Biochemist: The target is the hydrogenase assembly protein HypC: MCLAIVGKVIKLNETHNTAIIDIHGVRREISVALLGQVNVGDYVLVHAGFAIEKIDLKEAEETVKMWEEQLNDASRG

The starting nanobody, numbered sequentially along its chain, is: QVQLQESGGGLVQPGGSLRLSCAASGLTGRVLASSWYRQAPGKERELVATTYSRSGITQYADSVKGRFTISRDNAKNTVSLQMNSLKPEDTAVYYCNLLILRGLMMGEYWGQGTQVTVSS

Here is the predicted structure of the unmutated complex.
């Protein structure tokens, strides 16, 4: 088990069914072909190059907080 | 502990059918995706089919499209693979895979596999 990857949708590319997703300050192009309606500002779970589900704001905030804590701990090493 | 058990494998003649089933026990999270993989002797494991729990979207390897159907029973936490029009090249060990979200943690779980043999 590892901490789930959560990203925020920044920009849509409807022609290719992809989006630019902000994952902890790093932007990646991710497939959104598995989602129905996707909007800029949505939060999504990312796995294996796909956005696999939308998640609500509360779950997104908790996951981002956990990632920030993990990244801060790693930077101390 | 999450445990997956495949069943339904066996020996079948070309053109026949089998239905594989995967039962999950010890689930303490939410299944995001359910998949079947297969591995033939001397070959790499390959994805056969995936179904995504929320969207219901299914994906298939080109070699099985139109012949295989993946389905999931969310109430029973089982995933099935209906295999029709079987060919000798479908001979493999078939593995169940679940992608599970538990709280904020994500993980993949694998079954032990079930043998499918398609032979005259």
């Amino acid at each position: 088990m590892c901490l789930a990857i959560v990203g925020k949708v920044i920009k849509l590319n409807e022609t290719h069914n992809t989006a630019i997703i902000d994952i902890h300050g790093v932007r990646r192009e991710i497939s959104v072909a598995l989602l129905g309606q996707v909007n800029v500002g949505d939060y999504v779970l990312v796995h294996a190059g796909f956005a696999i589900e939308k998640i609500d704001l509360k779950e997104a905030e908790e996951t981002v907080k956990m990632w920030e804590e993990q990244l801060n701990d790693a930077s101390r090493g | 502990q999450v445990q997956l058990q495949e069943s339904g494998g066996g020996l079948v003649q070309p053109g026949g059918s089998l239905r594989l089933s995967c039962a999950a026990s010890g689930l303490t999270g939410r299944v995001l995706a359910s998949s079947w993989y297969r591995q033939a002797p001397g070959k790499e494991r390959e994805l056969v089919a995936t179904t995504y729990s929320r969207s219901g979207i299914t994906q298939y390897a080109d070699s099985v499209k139109g012949r295989f159907t993946i389905s999931r029973d969310n109430a029973k936490n089982t995933v099935s693979l209906q295999m029709n029009s079987l060919k000798p090249e479908d001979t493999a060990v078939y593995y169940c895979n679940l992608l599970i979200l538990r709280g904020l943690m994500m993980g993949e779980y694998w079954g032990q596999g079930t043998q499918v043999t398609v032979s005259s």

All structures and changes in binding here are computed, not measured.

For the binder's tyrosine 52 to aspartate and methionine 105 to phenylalanine variant, which way does binding move? Tyr52, in CDR2, touches target Leu34 and Ile52; Met105, in CDR3, touches target Met1, Cys2 and Leu3.

Structural biologist: Upward: predicted binding improves, and this becomes the parent sequence. Asp52 keeps only Leu34, while Phe105 adds target Met66, and binder Ser55 gains a hydrogen bond to Leu34's backbone. The ring may cover the greasy N-terminal patch better, but either mutation could be responsible.

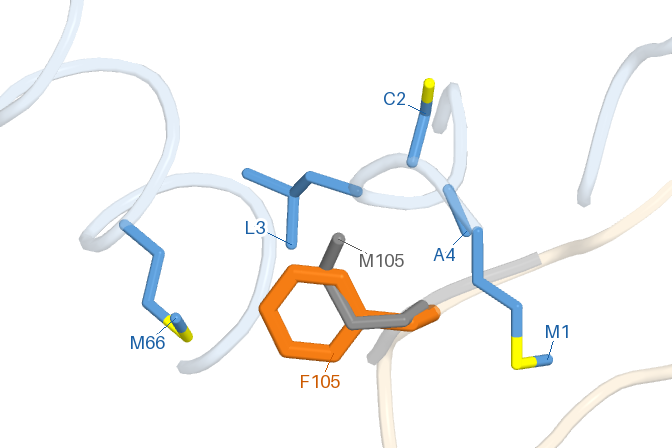
Methionine 105 to phenylalanine near target Met1, Leu3 and Met66, with the old side chain gray, the new orange and target residues blue. These views use one predicted model apiece and draw its polar contacts as dashes; the text goes by what most predictions agree on, which may be fewer bonds.

Biochemist: With threonine 50 to leucine and methionine 106 to isoleucine, would binding suffer? Thr50, in CDR2, touches target Leu34. Met106, in CDR3, pairs backbones with target Cys2 and contacts Ala4, Leu45 and His47.

Structural biologist: Yes, predicted binding suffers badly. Leu50 still meets Leu34, but Ile106 retains only Cys2 and Ala4, and binder Glu108 loses its hydrogen bond to target His47. The new shapes may fit poorly, though I can't separate their effects.

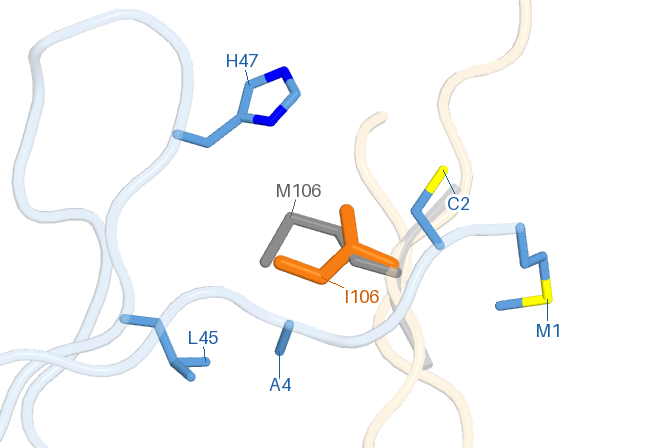
Methionine 106 to isoleucine beside target Cys2, Ala4, Leu45 and His47.

Biochemist: Does threonine 50 to alanine with leucine 101 to asparagine improve or worsen binding? Thr50 rests on target Leu34, and CDR3's Leu101 on target Leu45.

Structural biologist: It worsens predicted binding greatly, leaving no reliable complex to inspect. Both replacements shed nonpolar surface, a plausible cost against leucines.

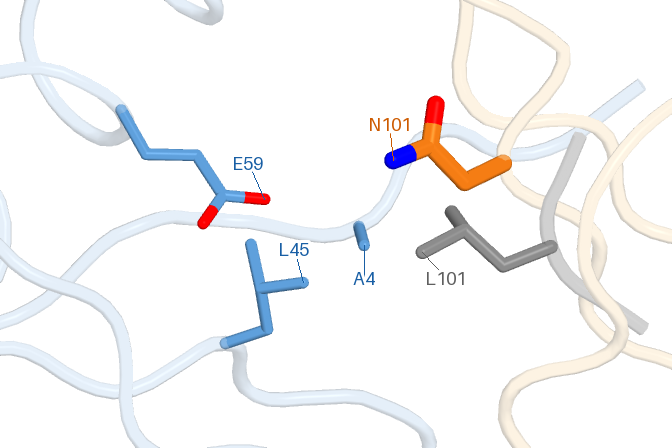
Leucine 101 to asparagine near target Ala4, Leu45 and Glu59.

Biochemist: Would the leucine 32 to valine variant lose grip? This CDR1 leucine lies against target Ile52.

Structural biologist: No, its predicted grip stays about the same, and the parent sequence stands. Valine still reaches Ile52, so a shorter hydrophobic side chain apparently suffices.

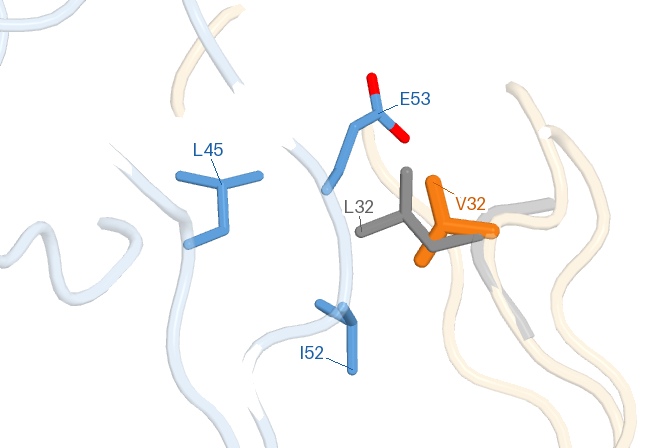
Leucine 32 to valine near target Leu45, Ile52 and Glu53.

Biochemist: Which direction does binding take with aspartate 52 to phenylalanine and methionine 106 to leucine? Asp52 touches target Leu34; Met106 contacts target Cys2, Ala4, Leu45 and His47.

Structural biologist: Steeply downward in the prediction, with no dependable placement of the binder. A ring at 52 may crowd CDR2, or leucine may fit badly at 106.

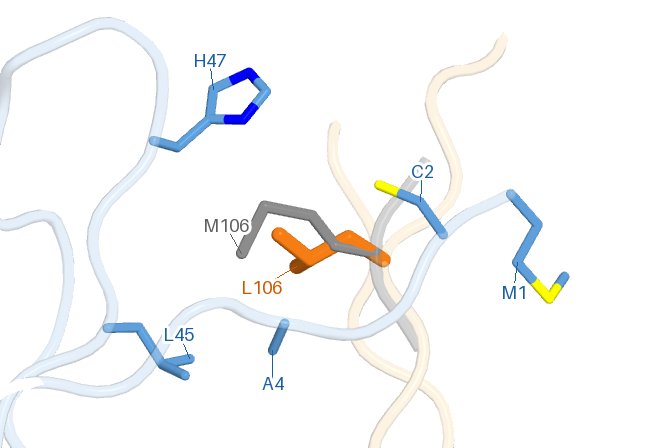
Methionine 106 to leucine beside target Cys2, Ala4, Leu45 and His47.

Biochemist: Would binding suffer from threonine 50 to aspartate alone, at the contact with target Leu34?

Structural biologist: Yes, severely, by the prediction, and the binder's position becomes uncertain. Burying a charge against leucine probably costs it water without supplying a partner.

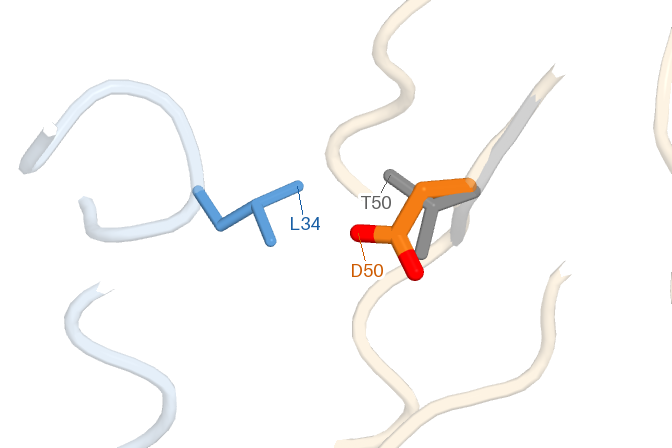
Threonine 50 to aspartate near target Leu34, with the variant overlaid on the parent's pose.

Biochemist: Is leucine 32 to aspartate with leucine 104 to isoleucine better or worse? Leu32 contacts target Ile52. Leu104, in CDR3, pairs backbones with target Ala4 and leans on helix residues Glu62 and Met66.

Structural biologist: Far worse in predicted binding, without a trustworthy pose. I suspect the charge facing Ile52, although isoleucine's branching at 104 could also hurt.

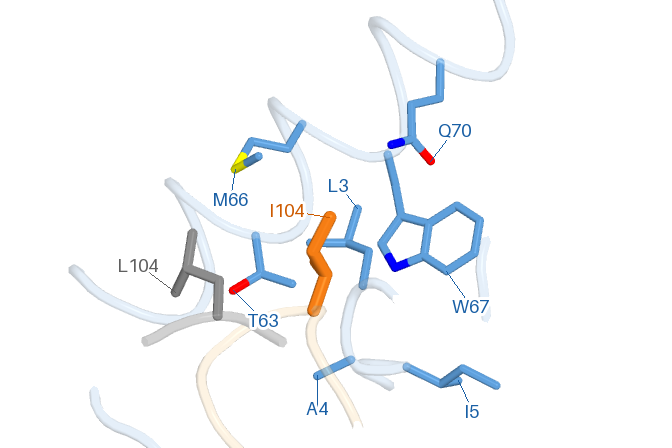
Leucine 104 to isoleucine near target Ala4, Thr63 and Met66, overlaid on the parent's pose.

Biochemist: Would isoleucine 100 to phenylalanine with leucine 104 to tyrosine loosen the grip? CDR3's Ile100 only grazes target Met1, while Leu104 contacts target Ala4, Glu62 and Met66.

Structural biologist: No, the modelled grip is essentially unchanged, so the parent sequence stays. Phe100 sits more fully on Met1, and Tyr104 preserves leucine's contacts. There seems to be room for rings here, but little reward.

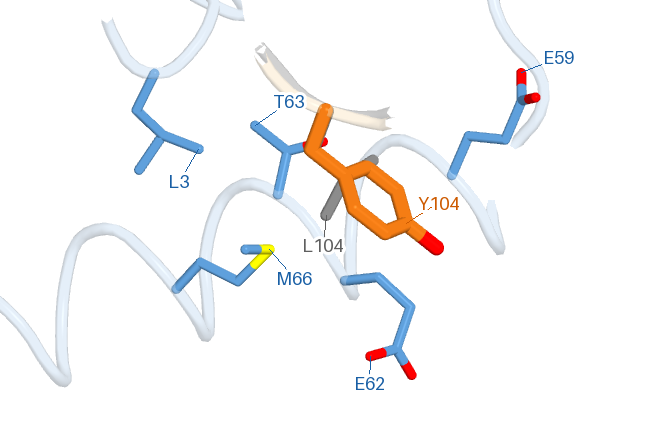
Leucine 104 to tyrosine near target Glu62, Thr63 and Met66.

Biochemist: For leucine 32 to tyrosine, at the contact with target Ile52, which way does binding go?

Structural biologist: Downward: predicted binding deteriorates sharply, and no convincing complex emerges. Since valine is tolerated, this spot probably suits compact aliphatic residues and cannot house a large, polar-tipped ring.

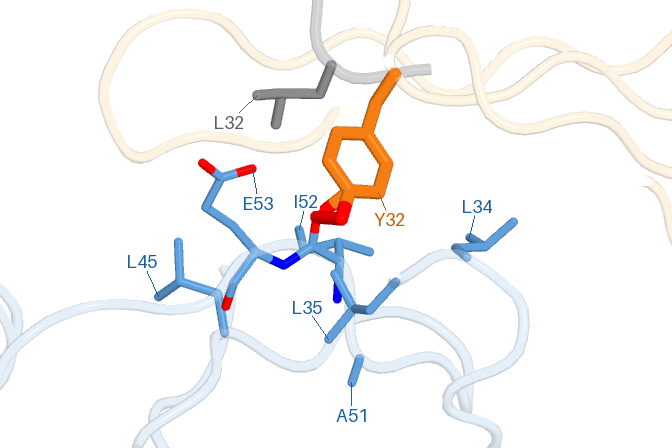
Leucine 32 to tyrosine near target Leu34, Leu45 and Ile52.

Biochemist: If leucine 101 to arginine replaced the residue resting on target Leu45, would binding suffer?

Structural biologist: No, predicted binding actually improves, making this the parent sequence. Arg101 keeps Leu45 and forms salt bridges with target Glu53 and Glu59, although binder Met106 slips off target His47. Arginine likely suits this boundary because its stem covers the leucine while its positive tip reaches the acids.

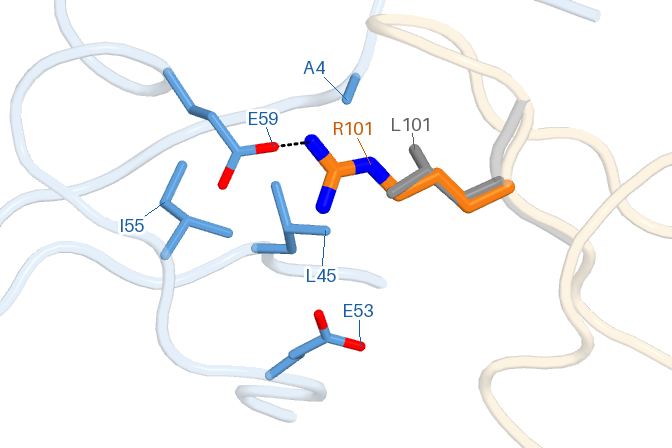
Leucine 101 to arginine near target Leu45, Glu53 and Glu59.

Biochemist: Does leucine 32 to tyrosine with arginine 102 to lysine help or hurt? Leu32 meets target Ile52, and CDR3's Arg102 lies on target Met1.

Structural biologist: It hurts predicted binding heavily, again with no credible pose. Tyr32 did that alone in the previous parent, so we learn little about lysine.

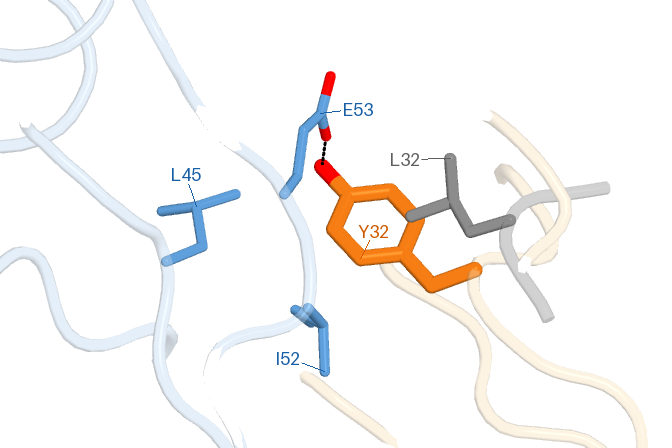
Leucine 32 to tyrosine beside target Leu45, Ile52 and Glu53.

Biochemist: Would leucine 32 to valine with methionine 106 to threonine lose grip? Leu32 touches target Ile52; Met106 now contacts target Cys2, Ala4 and Leu45.

Structural biologist: No, its predicted grip tightens, and it becomes the parent sequence. Val32 holds Ile52, joined by binder Ala33. Thr106 keeps Ala4 and the Cys2 backbone bond but leaves Leu45, as does binder Arg101. Valine's earlier neutrality hints at threonine, but the parent differed then, and the contacts don't clearly explain the gain.

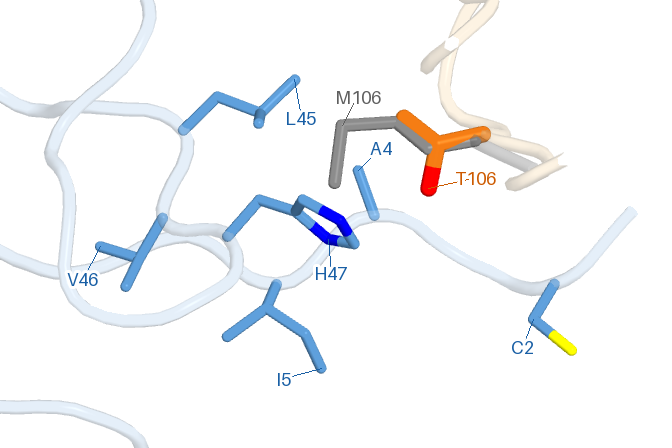
Methionine 106 to threonine near target Cys2, Ala4, Leu45 and His47.

Biochemist: Where does binding head with serine 55 to asparagine and threonine 58 to alanine, both in CDR2? Ser55 hydrogen-bonds to target Leu34's backbone, and Thr58 just brushes that residue.

Structural biologist: Downward: predicted binding weakens. Asn55 merely skims target Leu34, Leu35 and Gly36, Ala58 stays marginal, and binder Asp52 loses Leu34. The missing hydrogen bond is a likely cause, though Ala58 may contribute.

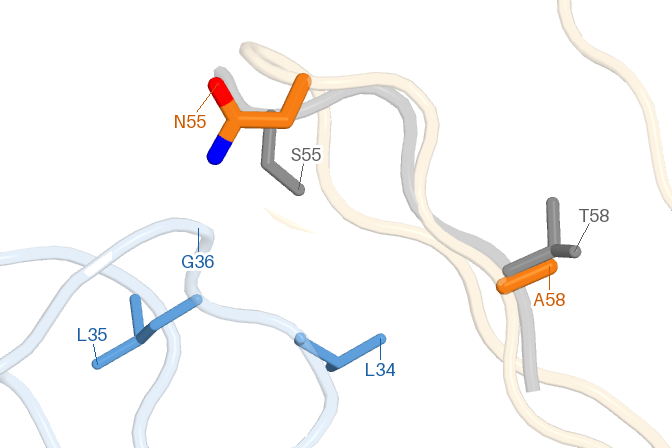
Serine 55 to asparagine and threonine 58 to alanine near target Leu34, Leu35 and Gly36.

Biochemist: Would binding suffer with leucine 104 to valine and threonine 106 to methionine? Leu104 contacts target Ala4, Glu59 and Glu62; Thr106 contacts target Cys2 and Ala4.

Structural biologist: Yes, predicted binding declines. Both backbone bonds survive, Val104 trades Glu59 for target Leu3, Thr63 and Met66, and Met106 adds target His47 and Ile52. Binder Ala33 loses Ile52, but the contacts offer no clear explanation: touching more residues need not mean fitting better.

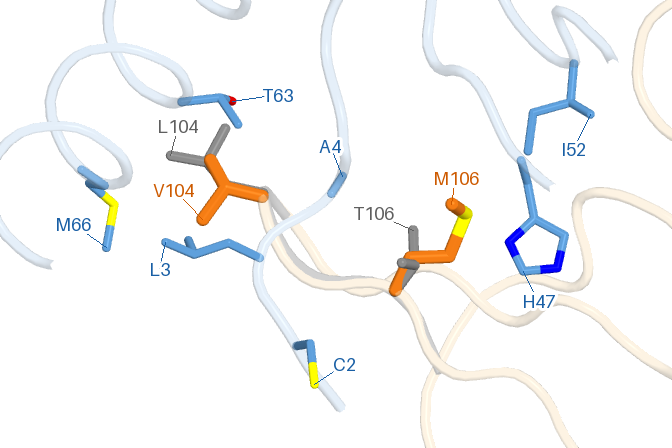
Leucine 104 to valine and threonine 106 to methionine near target Cys2, Ala4, His47 and Met66.

Biochemist: Does aspartate 52 to tyrosine, beside target Leu34, improve or worsen binding?

Structural biologist: It worsens predicted binding greatly. Tyr52 still touches Leu34, but binder Ala33, Leu47 and Thr50 lose target Ile52, Phe50 and Leu34, respectively. The ring probably props its neighbours away, which also fits the Phe52 variant and suggests that Asp52 helped originally.

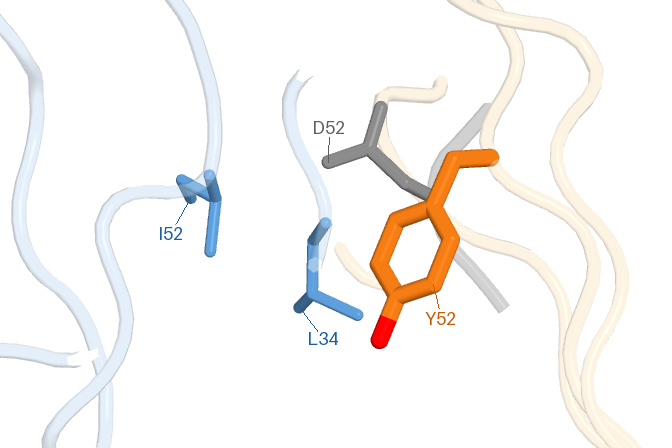
Aspartate 52 to tyrosine near target Leu34 and Ile52.

Biochemist: Would arginine 101 to leucine with phenylalanine 105 to methionine lose grip? Arg101 pairs with target Glu53 and Glu59, while Phe105 covers target Met1, Cys2, Leu3 and Met66.

Structural biologist: Yes, its predicted grip loosens drastically. Leu101 hardly reaches Glu53, and Met105 loses Met66. The vanished salt bridges probably matter, given arginine's earlier benefit alone; phenylalanine's share remains uncertain.

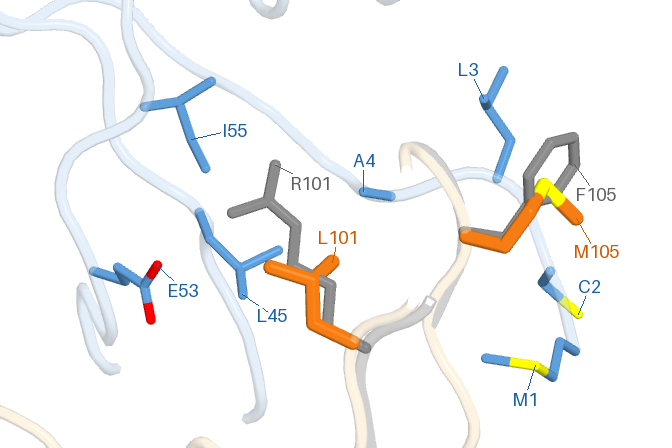
Arginine 101 to leucine and phenylalanine 105 to methionine near target Met1, Leu3, Leu45 and Glu53.

Biochemist: For alanine 33 to serine with threonine 106 to asparagine, which way does binding shift? CDR1's Ala33 sits on target Ile52, and Thr106 contacts target Cys2 and Ala4.

Structural biologist: Downward: predicted binding deteriorates. Ser33 scarcely meets Ile52, while Asn106 keeps threonine's contacts. Added polarity beside hydrophobic residues may be the cost at either position.

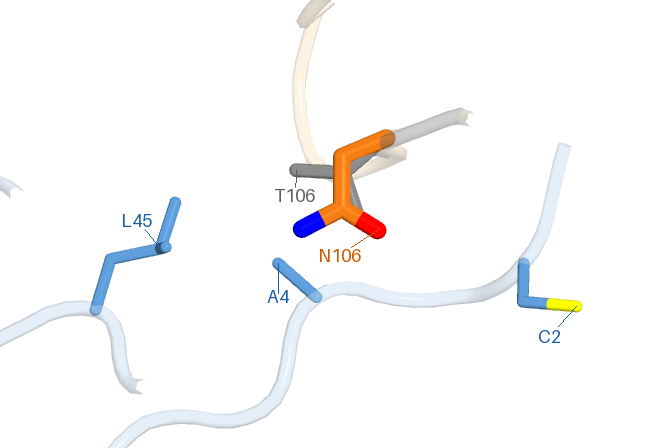
Threonine 106 to asparagine near target Cys2, Ala4 and Leu45.

Biochemist: Which design is best overall?

Structural biologist: The one carrying Val32, Asp52, Arg101, Phe105 and Thr106. It is predicted to bind far better than the start, with a confidently modelled interface: QVQLQESGGGLVQPGGSLRLSCAASGLTGRVVASSWYRQAPGKERELVATTDSRSGITQYADSVKGRFTISRDNAKNTVSLQMNSLKPEDTAVYYCNLLIRRGLFTGEYWGQGTQVTVSS

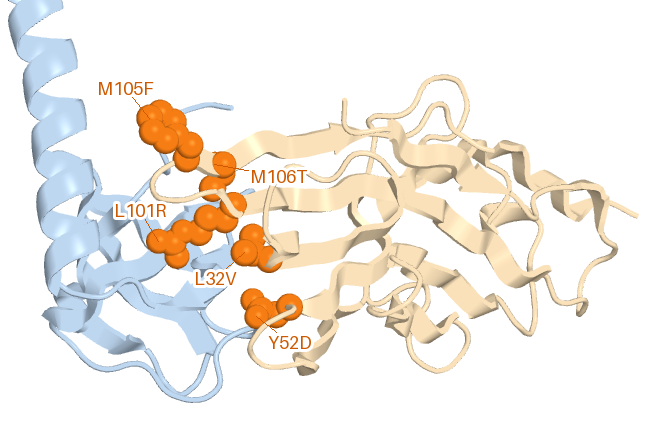
The final complex, with the target pale blue, the binder pale orange and side chains differing from the start as orange spheres.

Biochemist: What does this target want from a binder?

Structural biologist: The predictions favor a CDR3 whose backbone at 104 and 106 pairs with target Ala4 and Cys2, with leucine at 104, a phenylalanine at 105 spanning the N-terminus and Met66, and threonine at 106. They favor arginines at binder 30 and 101 facing target Glu53, the latter also reaching Glu59.

Target Ile52 suits compact nonpolar residues at binder 32 and 33. Around target Leu34, the favored binder residues are small: Thr50, Asp52 and a hydrogen-bonding Ser55. The predictions argue against tyrosine at 32, rings at 52, and aspartate at 50 or probably 32. Close fit and well-placed charge appear to count for more than added bulk.